# Reshaping a nanobody against a bacterial thioredoxin

The target was a thioredoxin from Bdellovibrionales, one of a family of small proteins that carry out thiol-disulfide exchange. The site combined a partly hydrophobic helix, a neighbouring strand and loops rich in acidic residues.

Target sequence: MIEVIGVDKFKTEIYDFTKDGDQEWVLRENTPVILNFSATWCGPCHNFSPTLQDISEEYKNRVKVYRVDIEASPEIPHLFGVMSVPTTVFLKKGEEPAIASGGISVEGMRAAIKDLLGV

Starting nanobody: QVQLQESGGGLVQAGGSLRLSCAASGRADRLVTVGWFRQAPGKEREFVAAVRLLGGATYNADSVKGRFTISRDNAKNTVSLQMNSLKPEDTAVYYCAAATVITSPRKNYDYWGQGTQVTVSS

This is the structural model for those sequences.
């Protein structure tokens, strides 16, 4: 089961958008992260879910995969300019976020993880 | 789309102050970061300061730290740059820029204003 992440855990583990200071955008997590943006009313999100589950299992301990409910936690999709669901965001420490709209095949996910996250 | 309009530029003596403003219009609700850049003649555009619109974190280039303060007015969709203790080296065209994705505050801005001239005389 892919964990649904909310604002509190996102701030603690990924990036705290409420902190003042001289810090730039910096992913707190050393393990690469995938955020899947979804909504309960989104049919294509449900169609993508099995692929995302397969990827999460294949890359266990090498990539952290979270789901974000865009209605429950609207602050998070706002940070990444997410305007549609499903949308997948790839995060690696020291890199800018990479964003892909729509469902992605298992092969497409593997390619993206290799190319964007180095895994 | 977002439109950005700078104001507040001008001529000032060294040691003086100016306050620049950046007004955002259009889909300004999509913005996550607003920043200021400057470009002197014959030089590359450089980062000056930025503010995250969600949460309010601010960032300053080392060259202006302690002298320039970026701030926002959420009610007016404006971001201001208070520039104190101005030096001739601060002479440049100042640009407001905005981003719709959380990225480094120093780069990857999507929208740019036309620029406003700041001239600091000796």
């Amino acid at each position: 089961m892919i964990e649904v992440i909310g604002v509190d855990k996102f701030k603690t583990e990924i990036y705290d958008f409420t902190k003042d200071g001289d810090q730039e955008w910096v992913l707190r997590e050393n393990t690469p992260v995938i955020l899947n943006f979804s909504a309960t009313w989104c049919g294509p999100c449900h169609n993508f879910s099995p692929t995302l589950q397969d990827i999460s299992e294949e890359y266990k301990n090498r990539v952290k995969v979270y789901r974000v409910d865009i209605e429950a936690s609207p602050e998070i999709p706002h940070l990444f300019g997410v305007m549609s669901v499903p949308t997948t965001v790839f995060l690696k420490k020291g890199e800018e976020p990479a964003i892909a709209s729509g469902g992605i095949s298992v092969e497409g996910m593997r390619a993206a993880i290799k190319d964007l996250l180095g895994v | 789309q977002v439109q950005l309009q700078e104001s507040g530029g001008g001529l000032v003596q060294a040691g003086g102050s100016l306050r620049l403003s950046c007004a955002a219009s259009g889909r300004a609700d999509r913005l996550v970061t607003v920043g200021w850049f400057r470009q002197a003649p014959g030089k590359e555009r450089e980062f000056v300061a930025a503010v995250r619109l969600l949460g309010g974190a601010t960032y300053n280039a080392d060259s202006v730290k302690g002298r320039f303060t970026i701030s926002r007015d959420n009610a007016k969709n404006t971001v201001s740059l208070q520039m104190n203790s101005l030096k001739p080296e601060d002479t440049a065209v100042y640009y407001c820029a905005a981003a719709t994705v959380i990225t480094s505050p120093r780069k990857n801005y999507d929208y740019w204003g036309q620029g406003t001239q700041v001239t600091v005389s000796s």

All structures and binding changes here were computational predictions, not measurements. Residues are numbered sequentially along each chain, without an antibody scheme. Each trial added mutations to the best binder so far, called the reference.

## The acidic loop and the helix

Trial 1 combined G55S, Y59H and R106Q. G55 had grazed target F17, T18 and D20, Y59 had rested on target D22 and Q23 with a hydrogen bond to the Q23 backbone, and R106 had formed a salt bridge with target E24. Versus the reference, the variant was predicted to bind worse. It had no reliable pose, though losing the charge pair was a plausible cost.

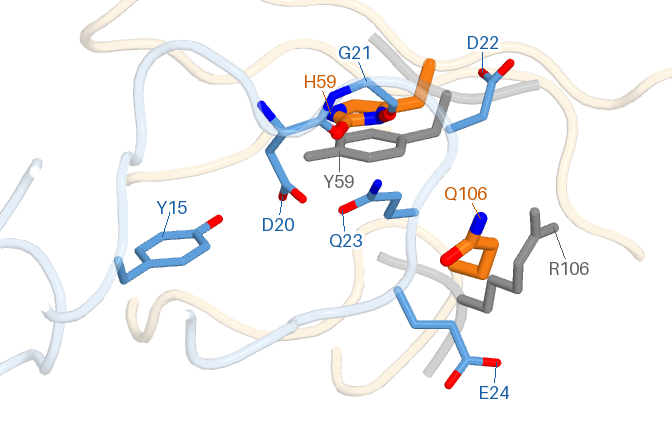
Y59H and R106Q near target D22, Q23 and E24, with old side chains gray, new ones orange and target residues blue. Only one of the repeated predictions is pictured each time, with dashes for its possible hydrogen bonds; a bond that most other predictions lack is treated as absent in the text.

Trial 2 paired L31Y with R52Y. The L31 backbone had hydrogen-bonded to target H78, while R52 had brushed target Y15, E24 and W25. The pair was expected to weaken the complex greatly. The new contacts were uncertain, but removing a positive charge beside an acidic loop may have hurt.

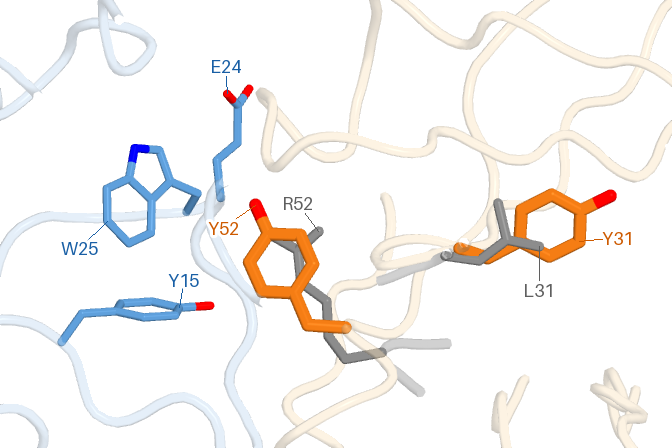
R52Y and L31Y, with target Y15, E24 and W25.

Trial 3 introduced R52A, Y59F and R106F, replacing three residues that had faced the target's D22 to W25 stretch. Predicted binding was far worse than that of the reference. No dependable pose emerged; stripping two positive charges and a hydroxyl probably suited this polar surface poorly.

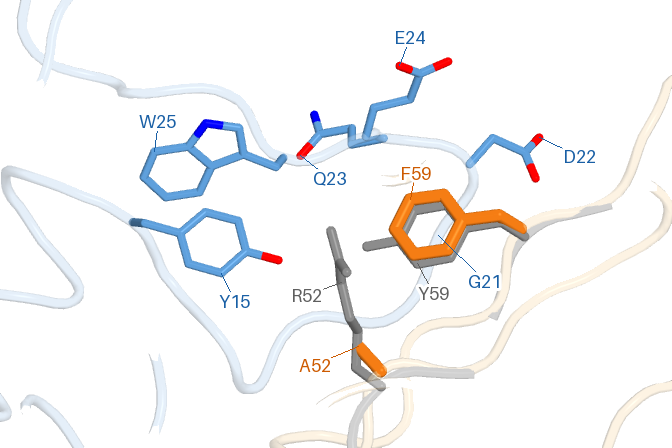
Y59F and R52A laid onto the reference pose, near target Y15 and G21 to W25.

Trial 4 made V32I, T100N and T103N. V32 had sat against target H78 and L79, T100 had skimmed target H78 to G81, and T103 had leaned on target E96. Against the reference, the variant was modelled as binding far worse. It could not be placed with confidence, leaving the cause unclear.

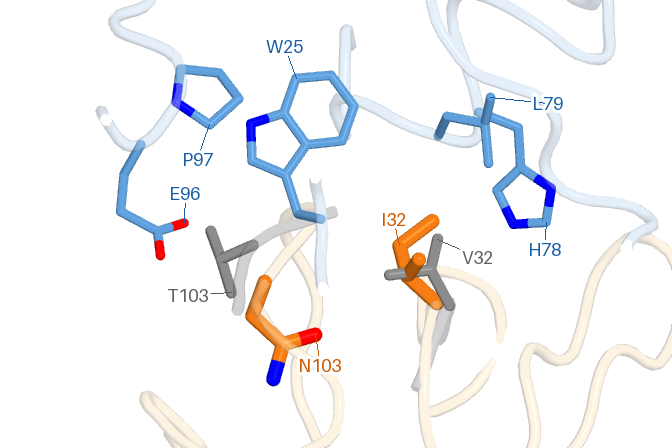
V32I and T103N, with target H78, L79 and E96.

Trial 5 joined Y59H to N108R. Y59 had contacted target D22 and Q23, and N108 had hydrogen-bonded to target E96. The mutations were expected to leave the complex about as strong as before, and were not kept. H59 lay against D22 and bonded to its backbone, while R108 hardly reached E96. Histidine therefore seemed a workable substitute at position 59.

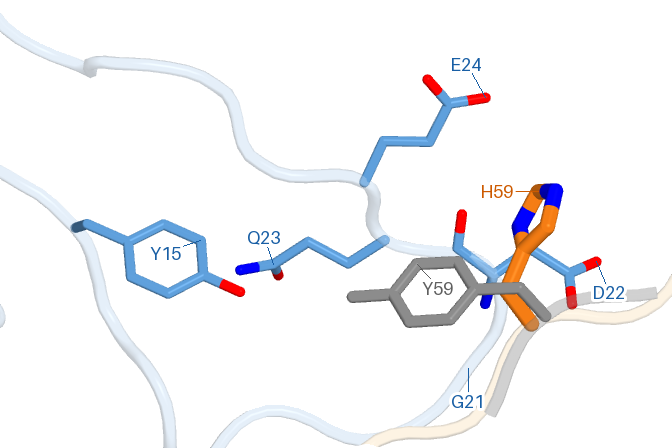
Y59H beside target G21, D22 and Q23.

## CDR1 and CDR2 at the edges of the site

Trial 6 brought together R30L, T58Y and Y59H. R30 had lightly touched target H78 and G81 to M83, T58 had grazed target D20 to D22, and Y59 had rested on D22 and Q23. Computed binding fell far below that of the reference, without a trustworthy pose. Since Y59H had been tolerated in trial 5, the other two mutations were likelier culprits.

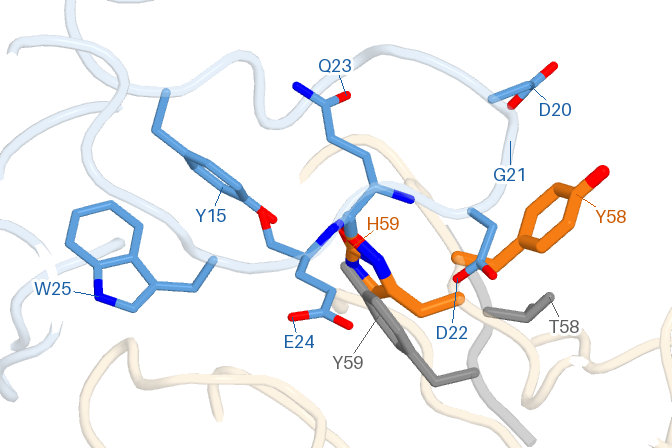
Y59H and T58Y along target D20 to W25.

Trial 7 tested D29E, R30L and A57N. The old contacts were all slight: D29 with target H78, R30 with H78 and the loop after it, and A57 with target K19 to G21. Versus the reference, the variant was predicted to bind far worse. Its placement was unresolved, so the contacts offered no explanation, although R30L was shared with trial 6.

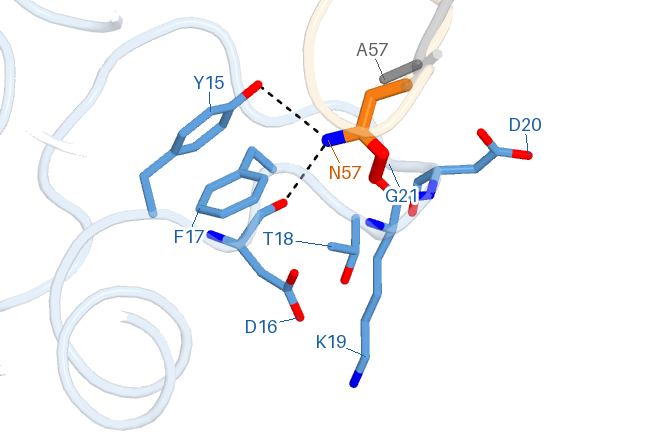
A57N near target K19, D20 and G21.

Trial 8 combined R30K, V32A and G56D. R30 had skirted target G81 to M83, V32 had pressed on target H78 and L79, and G56 had just reached target D20. The set was expected to weaken the complex sharply. With no convincing pose, lost hydrophobic packing and repulsion between D56 and target D20 remained only possibilities.

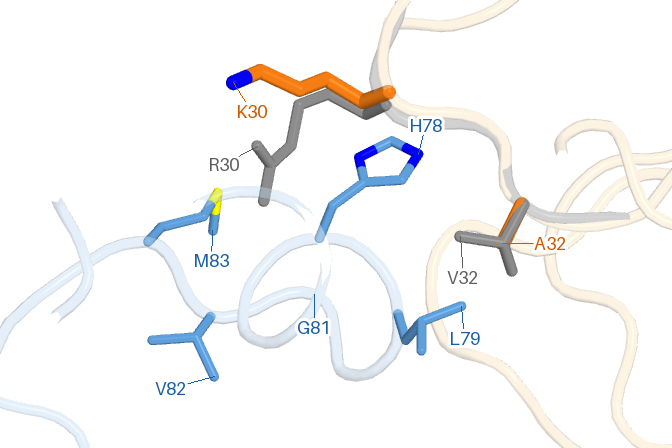
R30K and V32A laid onto the reference pose, near target H78, L79 and G81 to M83.

Trial 9, still built on the starting nanobody, made L54M and G55S. L54 had nestled against target F17, E75 and L79, while G55 had brushed target F17, T18 and D20. Predicted binding was better than that of the reference, and both mutations were carried forward.

M54 kept leucine's partners and added target H78, and S55 settled against target T18. Flexible methionine may have fitted the patch better, while serine supplied a side chain where glycine had none. Together they apparently outweighed the loss of binder L31's bond to H78 and binder Y59's packing on target Q23.

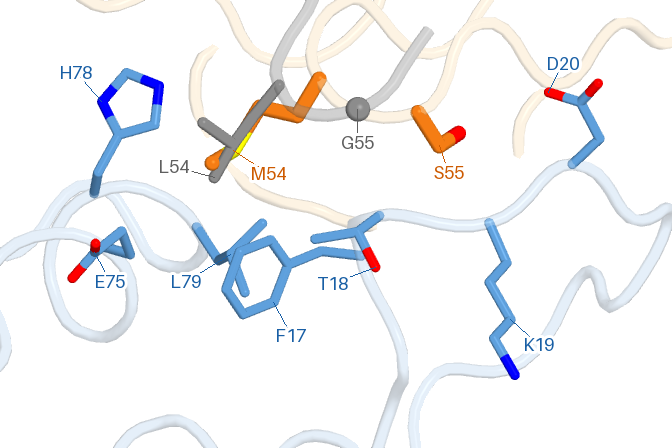
L54M and G55S among target F17, T18, E75, H78 and L79.

## CDR3 and the loops around target Q23 and E96

Trial 10 introduced Y59H, P105I and R106Y. Y59 had touched target D22 and bonded to the Q23 backbone; P105 and R106 had lain against target E24, the arginine forming its salt bridge. Compared with the reference, the variant was predicted to bind better, and it became the new reference.

All three new residues packed against target Q23, with I105 adding a backbone-to-backbone hydrogen bond and Y106 another bond to that residue. Y106 also touched E24. Elsewhere, binder R52 and S104 gained bonds to the target's D22 backbone and E24, respectively, while N108 lost its bond to target E96. Proline lacks a backbone NH and restricts loop shape, so replacing it may have helped these contacts form.

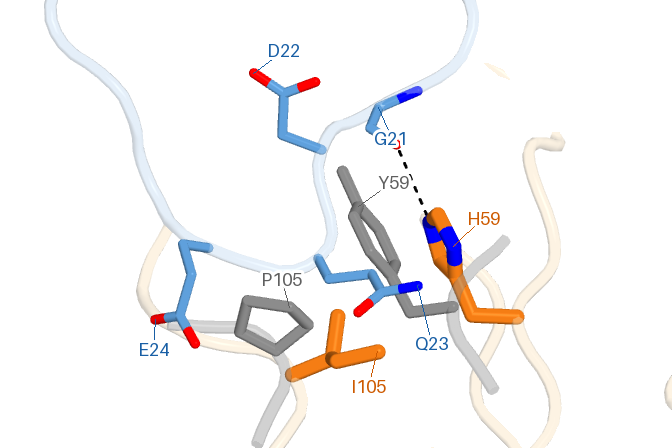
Y59H and P105I beside target G21 to E24.

Trial 11 paired T103S with N108R. T103 had rested on target E96, which N108 now only grazed. The pair was expected to strengthen the complex, and both mutations were kept. R108 hydrogen-bonded to the backbone of target P97, S103 made only light contacts, and binder M54 lost its packing on target E75. Arginine's reach may have helped, but N108R had brought no net gain in trial 5, so any benefit probably depended on its neighbours.

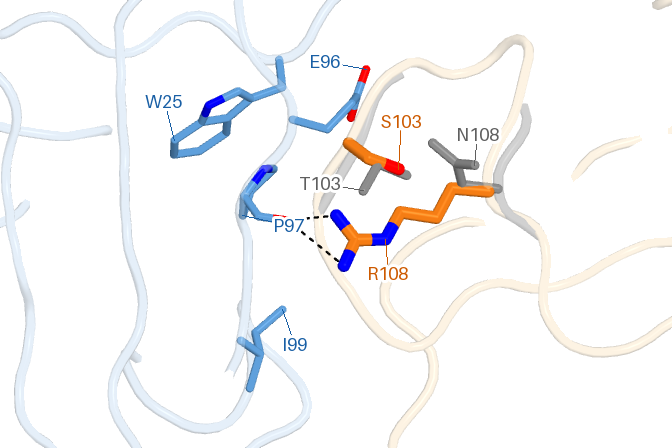
T103S and N108R, with target W25, E96, P97 and I99.

Trial 12 made D29S and S103V. D29 had skimmed target H78, and S103 had sat loosely by target Q23, W25, E96 and P97. Modelled binding was far worse than that of the reference. The S29 backbone bonded to H78, V103 packed against E96, and binder R108 gained a salt bridge to E96. However, binder S104 lost its backbone bond to E96, and binder R52 and A57 came off target G21. Branched valine may have nudged CDR3, though the contacts did not clearly explain so large a drop.

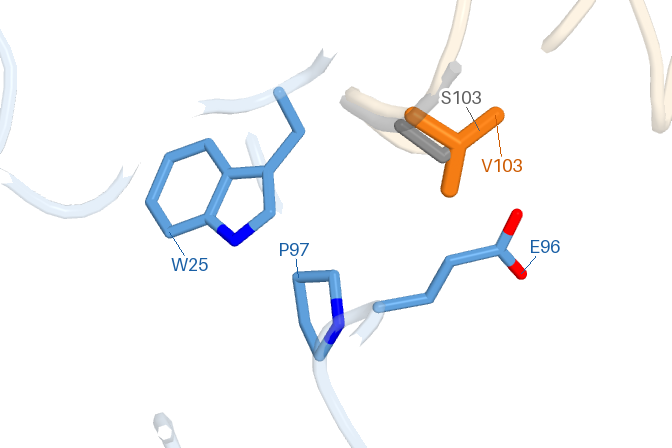
S103V near target W25, E96 and P97.

Trial 13 tested D29L and Y106V. D29 had brushed target H78, while Y106 had both packed against and hydrogen-bonded to target Q23. Versus the reference, the variant was predicted to bind far worse. Neither new residue held a steady contact, binder R52 lost its hold on target G21 and D22, and binder K107 left target E96. Valine probably lacked the reach and hydroxyl needed to replace tyrosine, although D29L may have contributed.

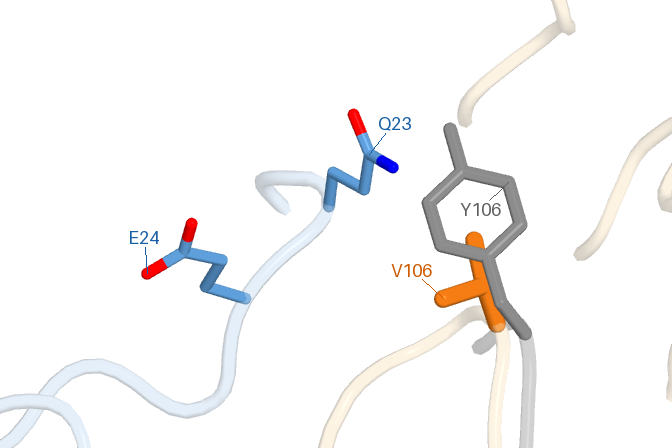
Y106V beside target Q23 and E24.

Trial 14 combined D29Y and K107V. D29 had been at the fringe of target H78, and K107 had lain against target E96. The mutations were expected to weaken the complex greatly. No reliable pose was found, but removing a lysine beside a glutamate was one plausible cause.

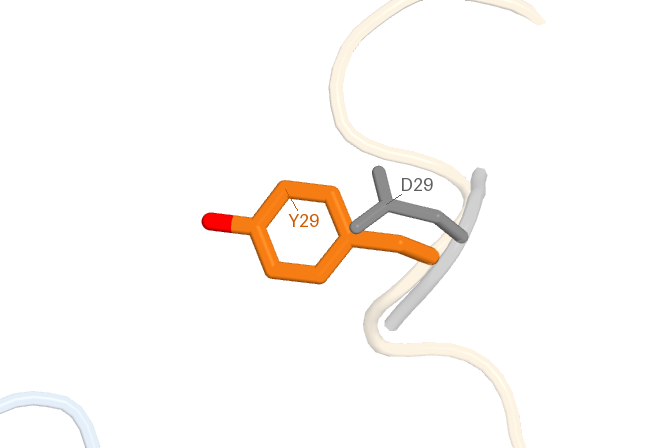
D29Y laid onto the reference pose, with no target residue close enough to draw.

Trial 15 introduced R27K and R108Y. R27 had made no lasting target contact, whereas R108 had bonded to the backbone of target P97. Predicted binding was far worse than that of the reference. Y108 rested on target E96 instead, while binder K107 lost its packing there and binder R52 came off target G21. Losing the P97 bond and a positive charge seemed a likelier cause than the conservative change at position 27.

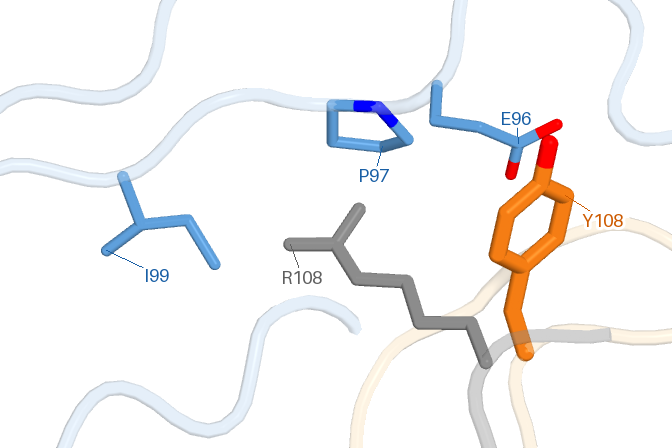
R108Y near target E96, P97 and I99.

## CDR2 and CDR3 together

Trial 16 restored three starting residues through M54L, S55G and R108N. M54 had contacted target F17, H78 and L79, S55 target T18, and R108 the target's P97 backbone. Against the reference, the variant was computed to bind far worse. L54 kept F17 and L79 but not H78, and G55 and N108 made only glancing contacts. The restored residues apparently engaged the site less fully, though their separate effects were unknown.

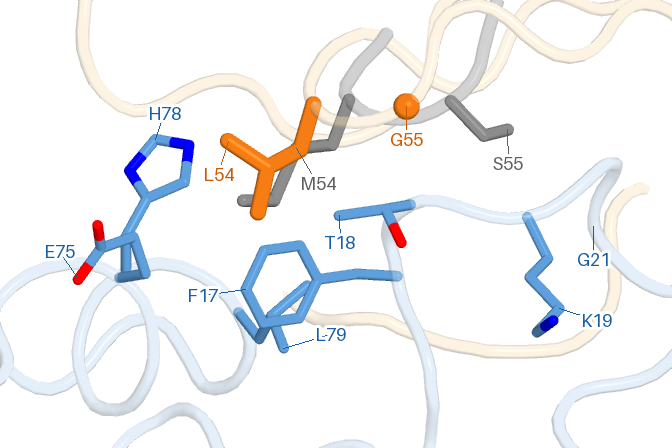
M54L and S55G, with target F17, T18, H78 and L79.

## The whole interface

The best design came from trial 11 and carried L54M, G55S, Y59H, T103S, P105I, R106Y and N108R. It was predicted to bind far better than the starting nanobody, with a confidently modelled interface.

Final sequence: QVQLQESGGGLVQAGGSLRLSCAASGRADRLVTVGWFRQAPGKEREFVAAVRLMSGATHNADSVKGRFTISRDNAKNTVSLQMNSLKPEDTAVYYCAAATVISSIYKRYDYWGQGTQVTVSS

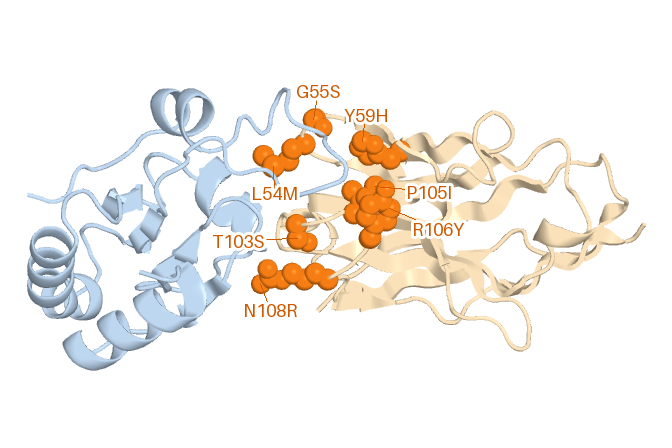
The final complex, with the target pale blue, the binder pale orange and side chains that differ from the start as orange spheres.

The modelled interface had a hydrophobic centre, with binder V101 on target F80 and I99, and binder I102 among target Y15, W25, L79 and F80. Neither was mutated, nor was binder S104, which bonded to target E24 and E96, so their importance was inferred from contacts alone.

Around that centre, the predictions favored a flexible hydrophobic methionine at binder position 54, with serine at 55. Facing target Q23, they favored isoleucine in place of proline at 105 and a hydrogen-bonding aromatic at 106, with histidine accommodated at 59. Near target E96 and P97, they favored a small residue at 103 and long, positive side chains at 107 and 108.

The predictions disfavored every variant that replaced binder D29, R30, V32 or R52, as well as the one that added an acid beside target D20. Because mutations always came in groups, these preferences applied to combinations more firmly than to any single residue.